Fitting a minibinder to an LprI-like domain

How does a binder grip a surface where small alanines and glycines lie among bulky tyrosines and polar amides? It must cover nonpolar patches without crowding them, and give partners to the polar groups it shields from water. This site, mostly helical with a short loop, belongs to a lysozyme inhibitor LprI-like N-terminal domain-containing protein from Pseudomonadota.

Target sequence: MAATATADQRLNNVYDGLVNALKHPKGPDDARDDPEILKRLIAAERAWIAFRDAECSYQSTVALGGTGEGYANNACLYNQTKARVRALTAPDAPQNAR

Starting minibinder, 83 residues: SEEEELKKMIDALNRLISNAKKFKAEVKSGKYPPEKGKALINAIDSLIKKIEKVMANPEEVTREVVYALFWQYIEIRAAARAN

A model of the two together, with the target as the first chain:
């Protein structure tokens, strides 16, 4: 259980940090652009979380029955969440390339 | 407890082998094009061998290893659905 919860905690920490940075722009160019970047980041993250949860619920059906389904769901959530953390922290992510 | 979690992980791996064998039989029934079917069977067999090796060494059975094996199966099933 701890691995999935830890990955989710990392995603929330990264996301909260990005939101905070966009709310506190460092100069005129950032102040011009950051409010729209923030709006779109919020929308993208909400949609992505909904997609992740639904997709992993769907993918877990490959192991329906007993303990297999729960492990399949958690494996999917863990891997998808880790990949999202990497995407949001990548240097070329829009909020990081500014 | 640690003993209960290991027991659950071993049970989950046994069920994964069972699911993989059932899917292998489905692939062998001719549901897929011959080249795709052969690739799927090879991937399923490789996964089953990995699971058996991990189960033969209980100290290697960790949550992360189990998740990787289940993820590999998810990827095999996704590849089967492609195209």

Every structure and outcome here reflects a computational view of the interface, not a laboratory measurement. Each variant is made from and compared with the working design, the best so far. Mutations always refer to the binder.

How does the Y67F variant compare with the starting design in predicted affinity?

Prediction: It falls short. Binder Y67, on helix 3, lies against target Y71, N74, A75 and Y78. Removing its hydroxyl leaves no reliable pose, which these contacts do not explain.

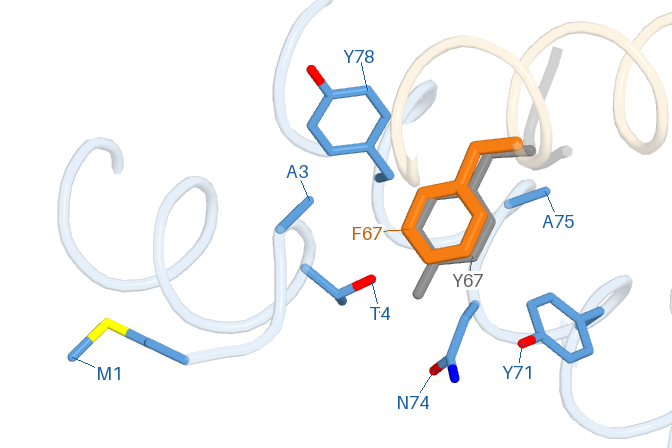
Y67F, with the old side chain gray, the new one orange and target residues, including Y71, N74, A75 and Y78, blue. Only one of the repeated predictions is pictured each time, with dashes for its possible hydrogen bonds; the description keeps to bonds found in a majority of the models.

Does A12F impair predicted binding?

Prediction: Yes, severely. Binder A12, on helix 1, rests against target T67 and Y71. The variant cannot be placed confidently, perhaps because a ring overfills a space suited to a methyl group.

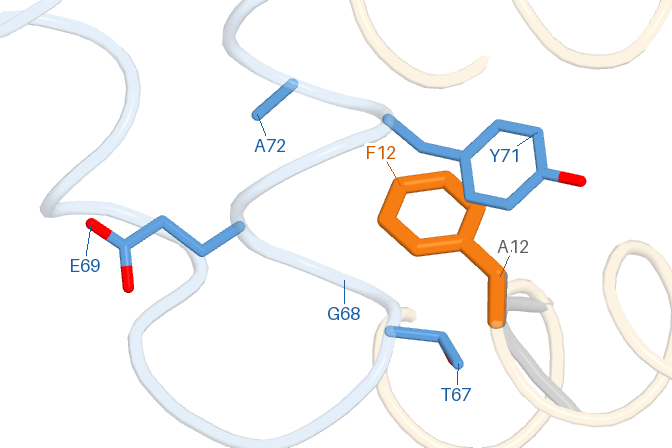
A12F laid onto the earlier pose, near target T67 and Y71.

If the binder carried Y73I, would its modelled binding strengthen?

Prediction: No, it would weaken. Binder Y73, on helix 3, covers target V62. Docking becomes uncertain with isoleucine, which may lack the necessary reach.

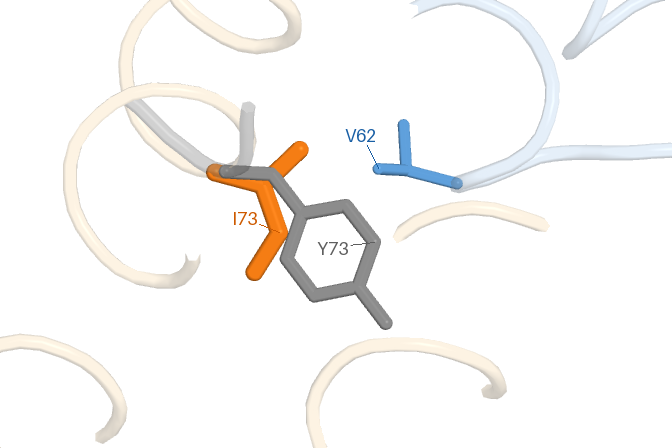
Y73I beside target V62.

Do R15D and Y67F together favor or disfavor computed binding?

Prediction: They favor it greatly, and both enter the working design. On helix 1, binder R15 touches only target G66, whereas D15 also meets G68 and hydrogen-bonds to the target backbone at T67 and G68. Binder F67 keeps the tyrosine's partners and adds target A3, while binder D11 loses a hydrogen bond to target T67. Since Y67F alone fares worse, the gain probably comes from aspartate, whose carboxylate suits backbone NH groups exposed where a helix begins.

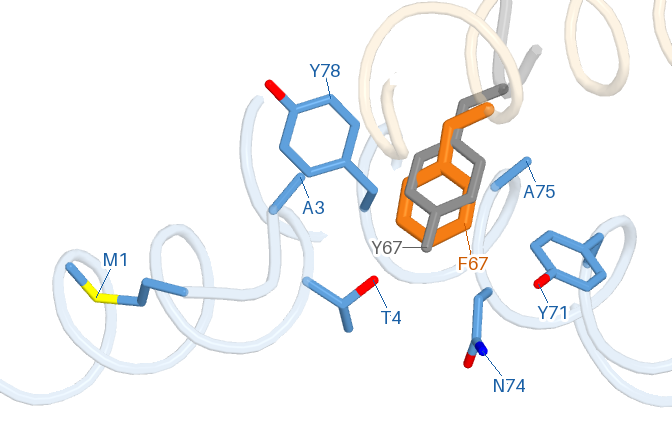
Y67F among target A3, Y71, N74, A75 and Y78.

True or false: the I74Q variant and the working design are expected to bind about equally?

Prediction: False; the variant binds far worse. Binder I74, on helix 3, contacts target Q59 and A72. Glutamine yields no dependable pose, suggesting that this spot needs nonpolar packing.

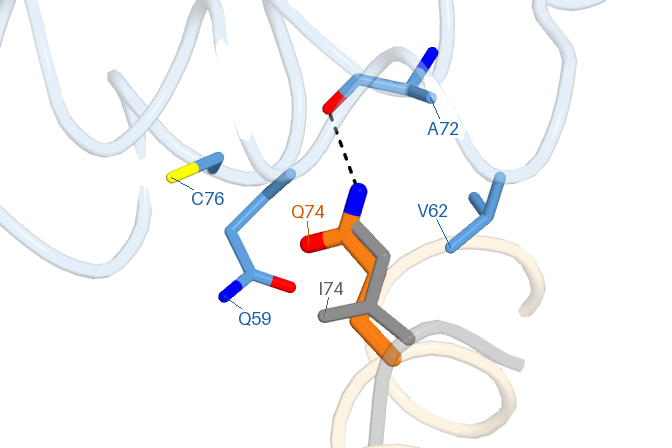
I74Q near target Q59 and A72.

Is the variant with A12T and W71Y a stronger or weaker predicted binder?

Prediction: Much weaker. Binder T12 stays against target Y71 and adds a hydrogen bond to target T67, but binder D15 loses its bonds to the target backbone. On helix 3, binder W71 touches target A75, C76 and N79, of which tyrosine keeps only N79. Either mutation could be responsible.

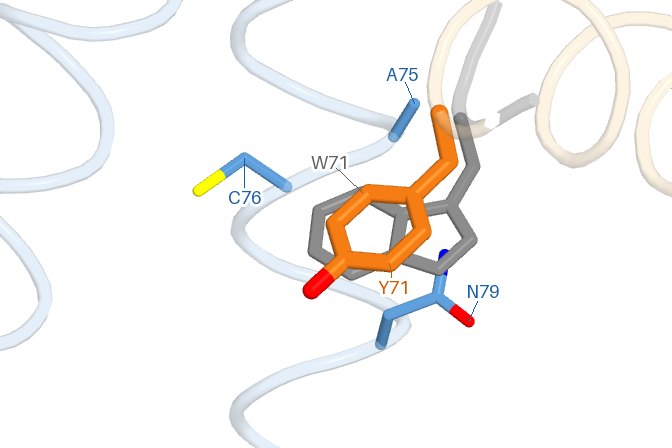
W71Y beside target A75, C76 and N79.

How does W71G compare with the working design in computed affinity?

Prediction: It falls far short. Glycine only grazes target A75 and N79, apparently giving up the tryptophan's packing with nothing in return. It may also loosen the helix.

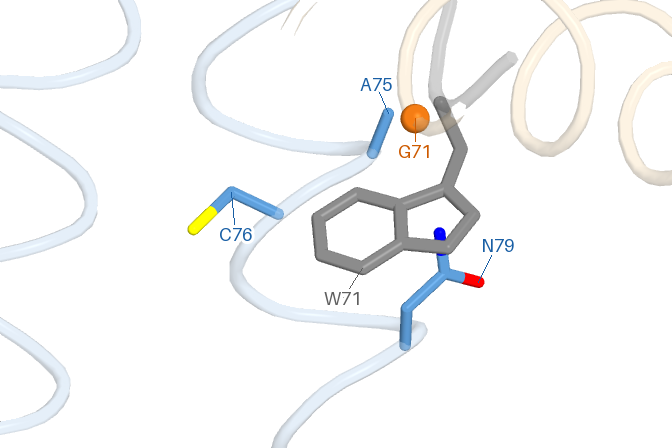
W71G beside target A75, C76 and N79.

Does Y73M impair modelled binding?

Prediction: Yes, greatly. No convincing complex emerges, so a flexible chain seems a poor substitute for the flat ring against target V62.

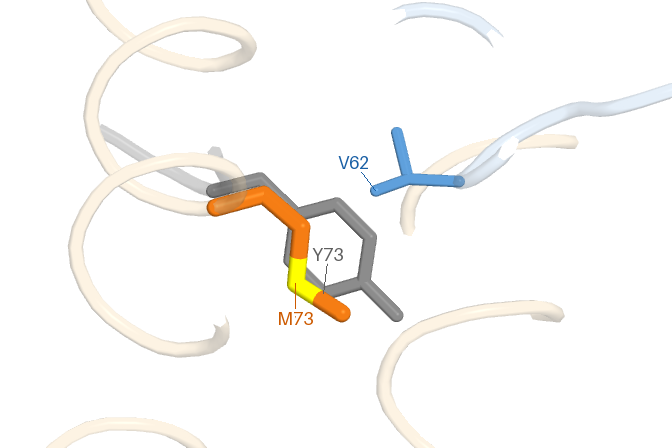
Y73M beside target V62.

With Y73L, would predicted binding get stronger?

Prediction: No, it would weaken sharply. Leucine makes no lasting contact with target V62, and binder I74 loses target A72. Alongside isoleucine and methionine, this suggests that hydrophobicity alone cannot replace tyrosine's shape.

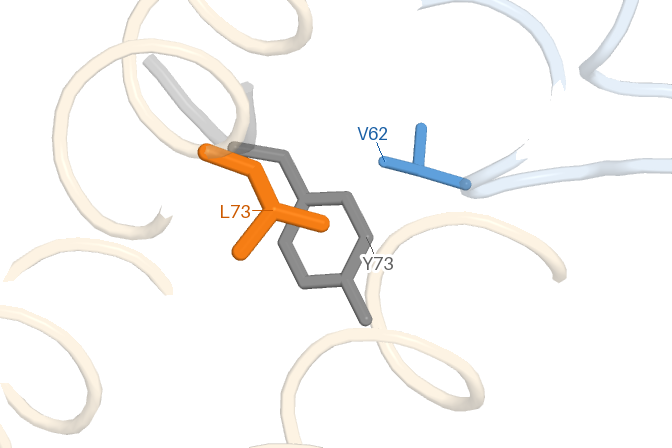
Y73L beside target V62.

Does D11P favor or disfavor computed binding?

Prediction: It disfavors it. The backbone of binder D11 hydrogen-bonds to target T67, which proline merely brushes. Proline may also distort helix 1.

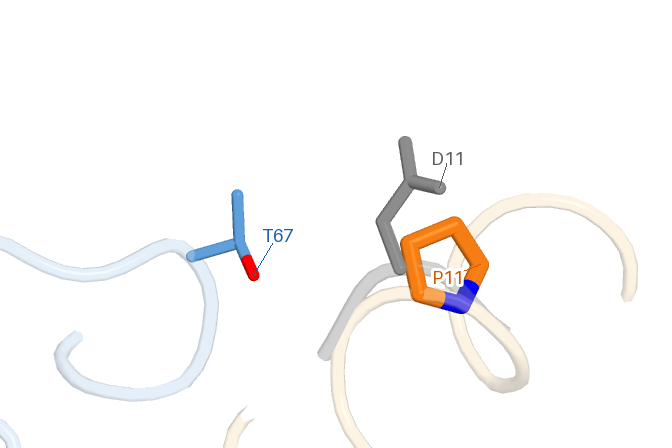
D11P beside target T67.

True or false: W71N leaves predicted binding about the same?

Prediction: False; it binds better and becomes the working design. Asparagine gives up the tryptophan's contact with target C76 but still touches A75 and N79, now hydrogen-bonding to N79 and the A75 backbone. Elsewhere, binder R63 gains target M1, binder F67 loses target A3 and Y71, and binder I74 loses target A72. Well-placed polar bonds appear to outweigh the lost packing.

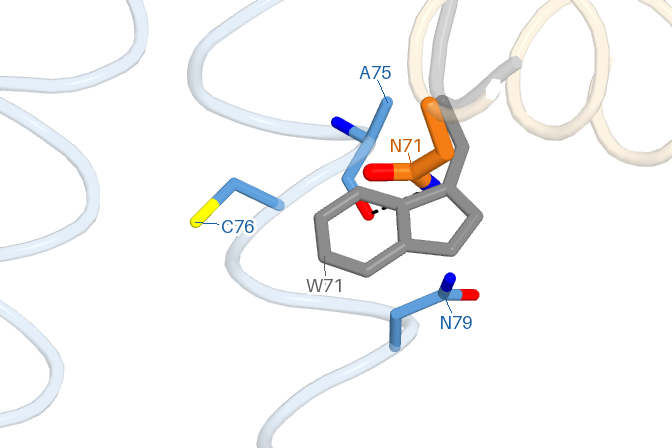
W71N beside target A75, C76 and N79.

Is the I74S variant expected to bind more strongly or more weakly?

Prediction: Far more weakly. Isoleucine leans on target Q59, whereas serine only skims Q59 and V62. Binder N71 also loses its packing against target N79, although binder F67 regains target Y71. As with glutamine, the loss of nonpolar bulk is a likely cause.

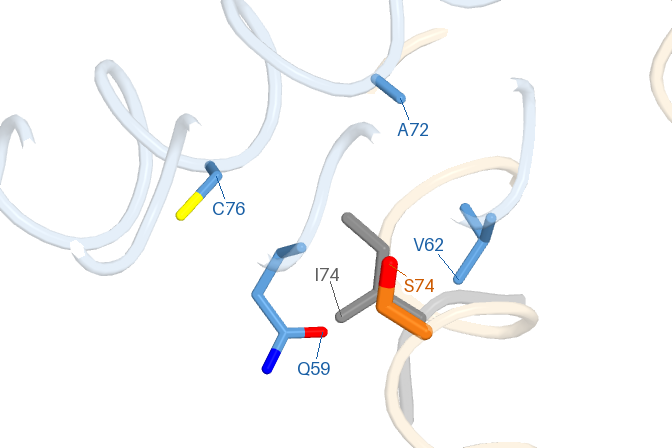
I74S near target Q59 and V62.

How does D15T compare with the working design in modelled affinity?

Prediction: It falls far below. Threonine scarcely reaches target T67 and G68 and loses aspartate's bonds to their backbone. Binder F67 and I74 recover some packing, but a neutral hydroxyl seems unable to stand in for the carboxylate.

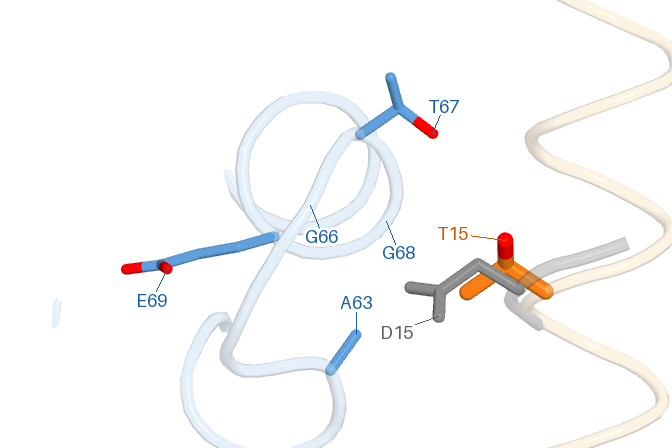
D15T beside target G66, T67 and G68.

Does A12I impair computed binding?

Prediction: Yes, badly. Alanine fits against target Y71, while isoleucine leaves the pose unresolved, again suggesting little spare room.

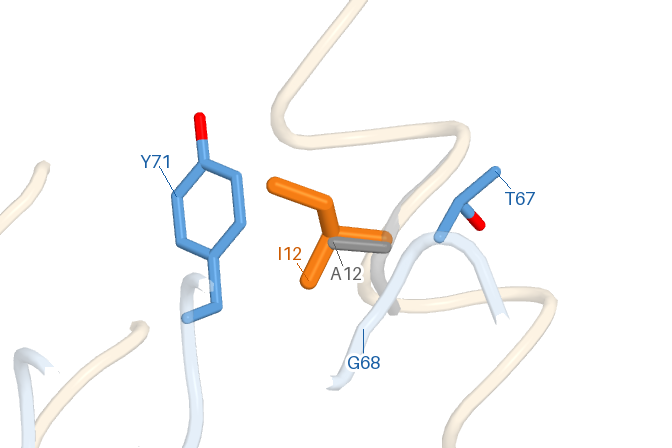
A12I laid onto the earlier pose, near target T67, G68 and Y71.

If the binder carried F67N, would predicted binding strengthen?

Prediction: No, it would weaken. Asparagine keeps target A75 and Y78 but loses N74, and binder R63 loses target M1. A broad ring probably covers this helix face better.

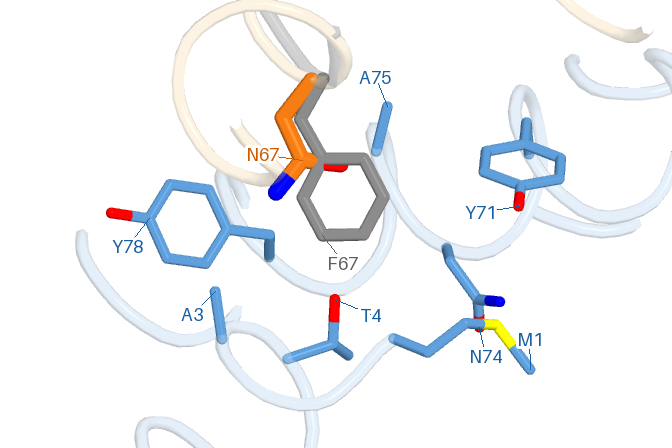
F67N among target N74, A75 and Y78.

Does R63E favor or disfavor modelled binding?

Prediction: It favors it, and joins the working design. On helix 3, arginine touches target M1 and A2. Glutamate keeps both, adds A3 and hydrogen-bonds to the backbone of A2 and A3, while binder F67 regains target Y71. As at binder position 15, a carboxylate plausibly suits the start of a target helix.

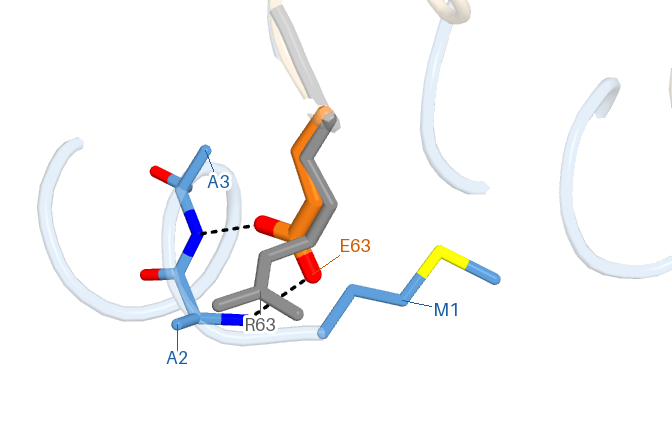
R63E beside target M1, A2 and A3.

True or false: E63W and F70D together leave expected binding about equal?

Prediction: False; the variant binds far worse. It has no trustworthy pose. Tryptophan removes the carboxylate that bonds to target A2 and A3, while aspartate puts a charge where binder F70, on helix 3, covers target G68, Y71 and A72. Their effects cannot be separated.

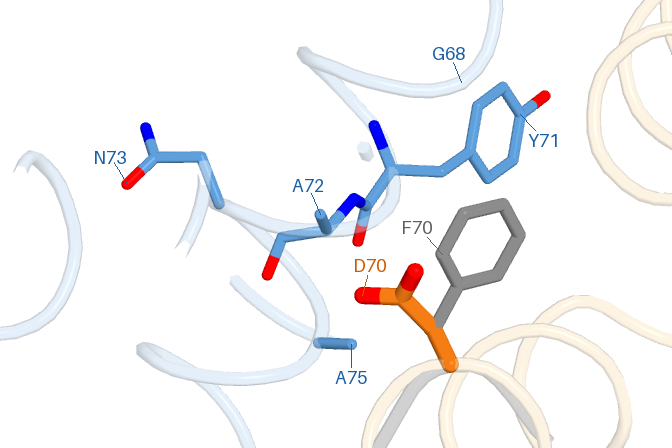
F70D laid onto the earlier pose, near target G68, Y71 and A72.

Is the F70W variant a stronger or weaker predicted binder?

Prediction: Much weaker. Tryptophan keeps the phenylalanine's partners and adds target A63, and binder D11 and A12 gain contact with target T67. However, binder M9 loses target Y71, and binder D15 no longer nestles against target G66 and G68. The larger ring may shift helix 1 into a poorer fit.

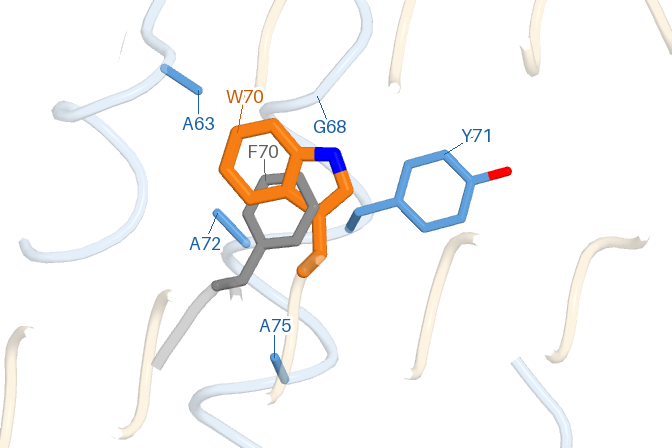
F70W among target A63, G68, Y71 and A72.

How does the variant with A12Q and F70I compare in computed affinity?

Prediction: It falls far short of the working design. Both original residues touch target Y71, and the variant has no clear docking position. Crowding by glutamine, loss of the ring or both could be responsible.

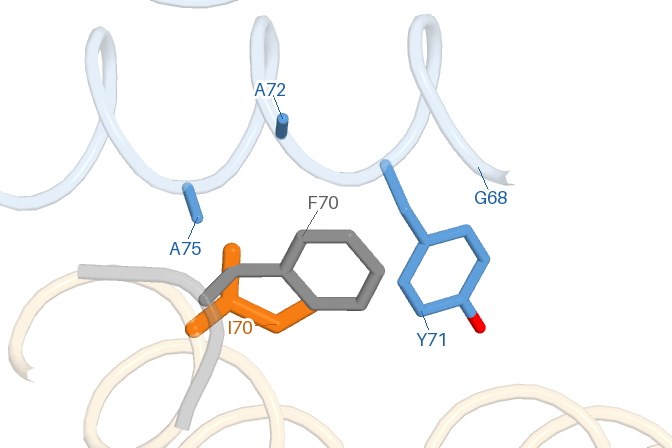
F70I near target G68, Y71 and A72.

The best design overall carries R15D, R63E, Y67F and W71N. It is predicted to bind far better than the start, with a confidently modelled interface.

Final sequence: SEEEELKKMIDALNDLISNAKKFKAEVKSGKYPPEKGKALINAIDSLIKKIEKVMANPEEVTEEVVFALFNQYIEIRAAARAN

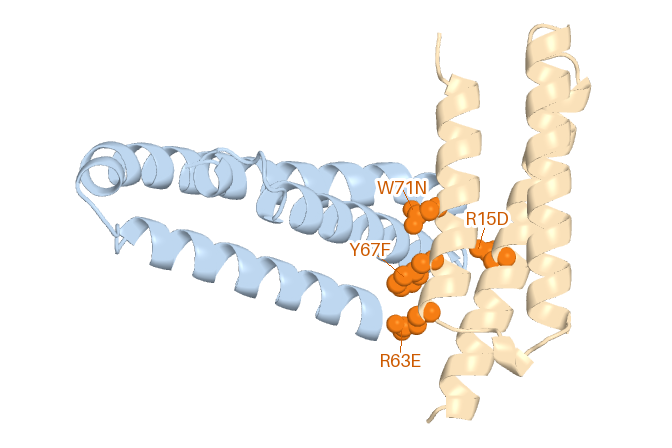
The final complex, with the target pale blue, the binder pale orange and side chains that differ from the start as orange spheres.

The predictions favor a nonpolar core bordered by hydrogen bonds to the target backbone. Acidic side chains suit the starts of target helices, with binder D15 at target G68 and binder E63 at target A2 and A3. Binder N71 supplies an amide for target A75 and N79.

In the core, they favor a small alanine at binder position 12 and phenylalanines at 67 and 70, which join binder M9 and V66 around target Y71, although phenylalanine is not shown to beat tyrosine at 67 by itself. Binder position 73 prefers tyrosine against target V62, and 74 prefers nonpolar isoleucine against target Q59.

On the binder, the predictions argue against bulk at 12, proline at 11, arginine at 15 or 63, threonine at 15, asparagine at 67, tryptophan at 70, glycine at 71, aliphatic replacements at 73 and polar ones at 74.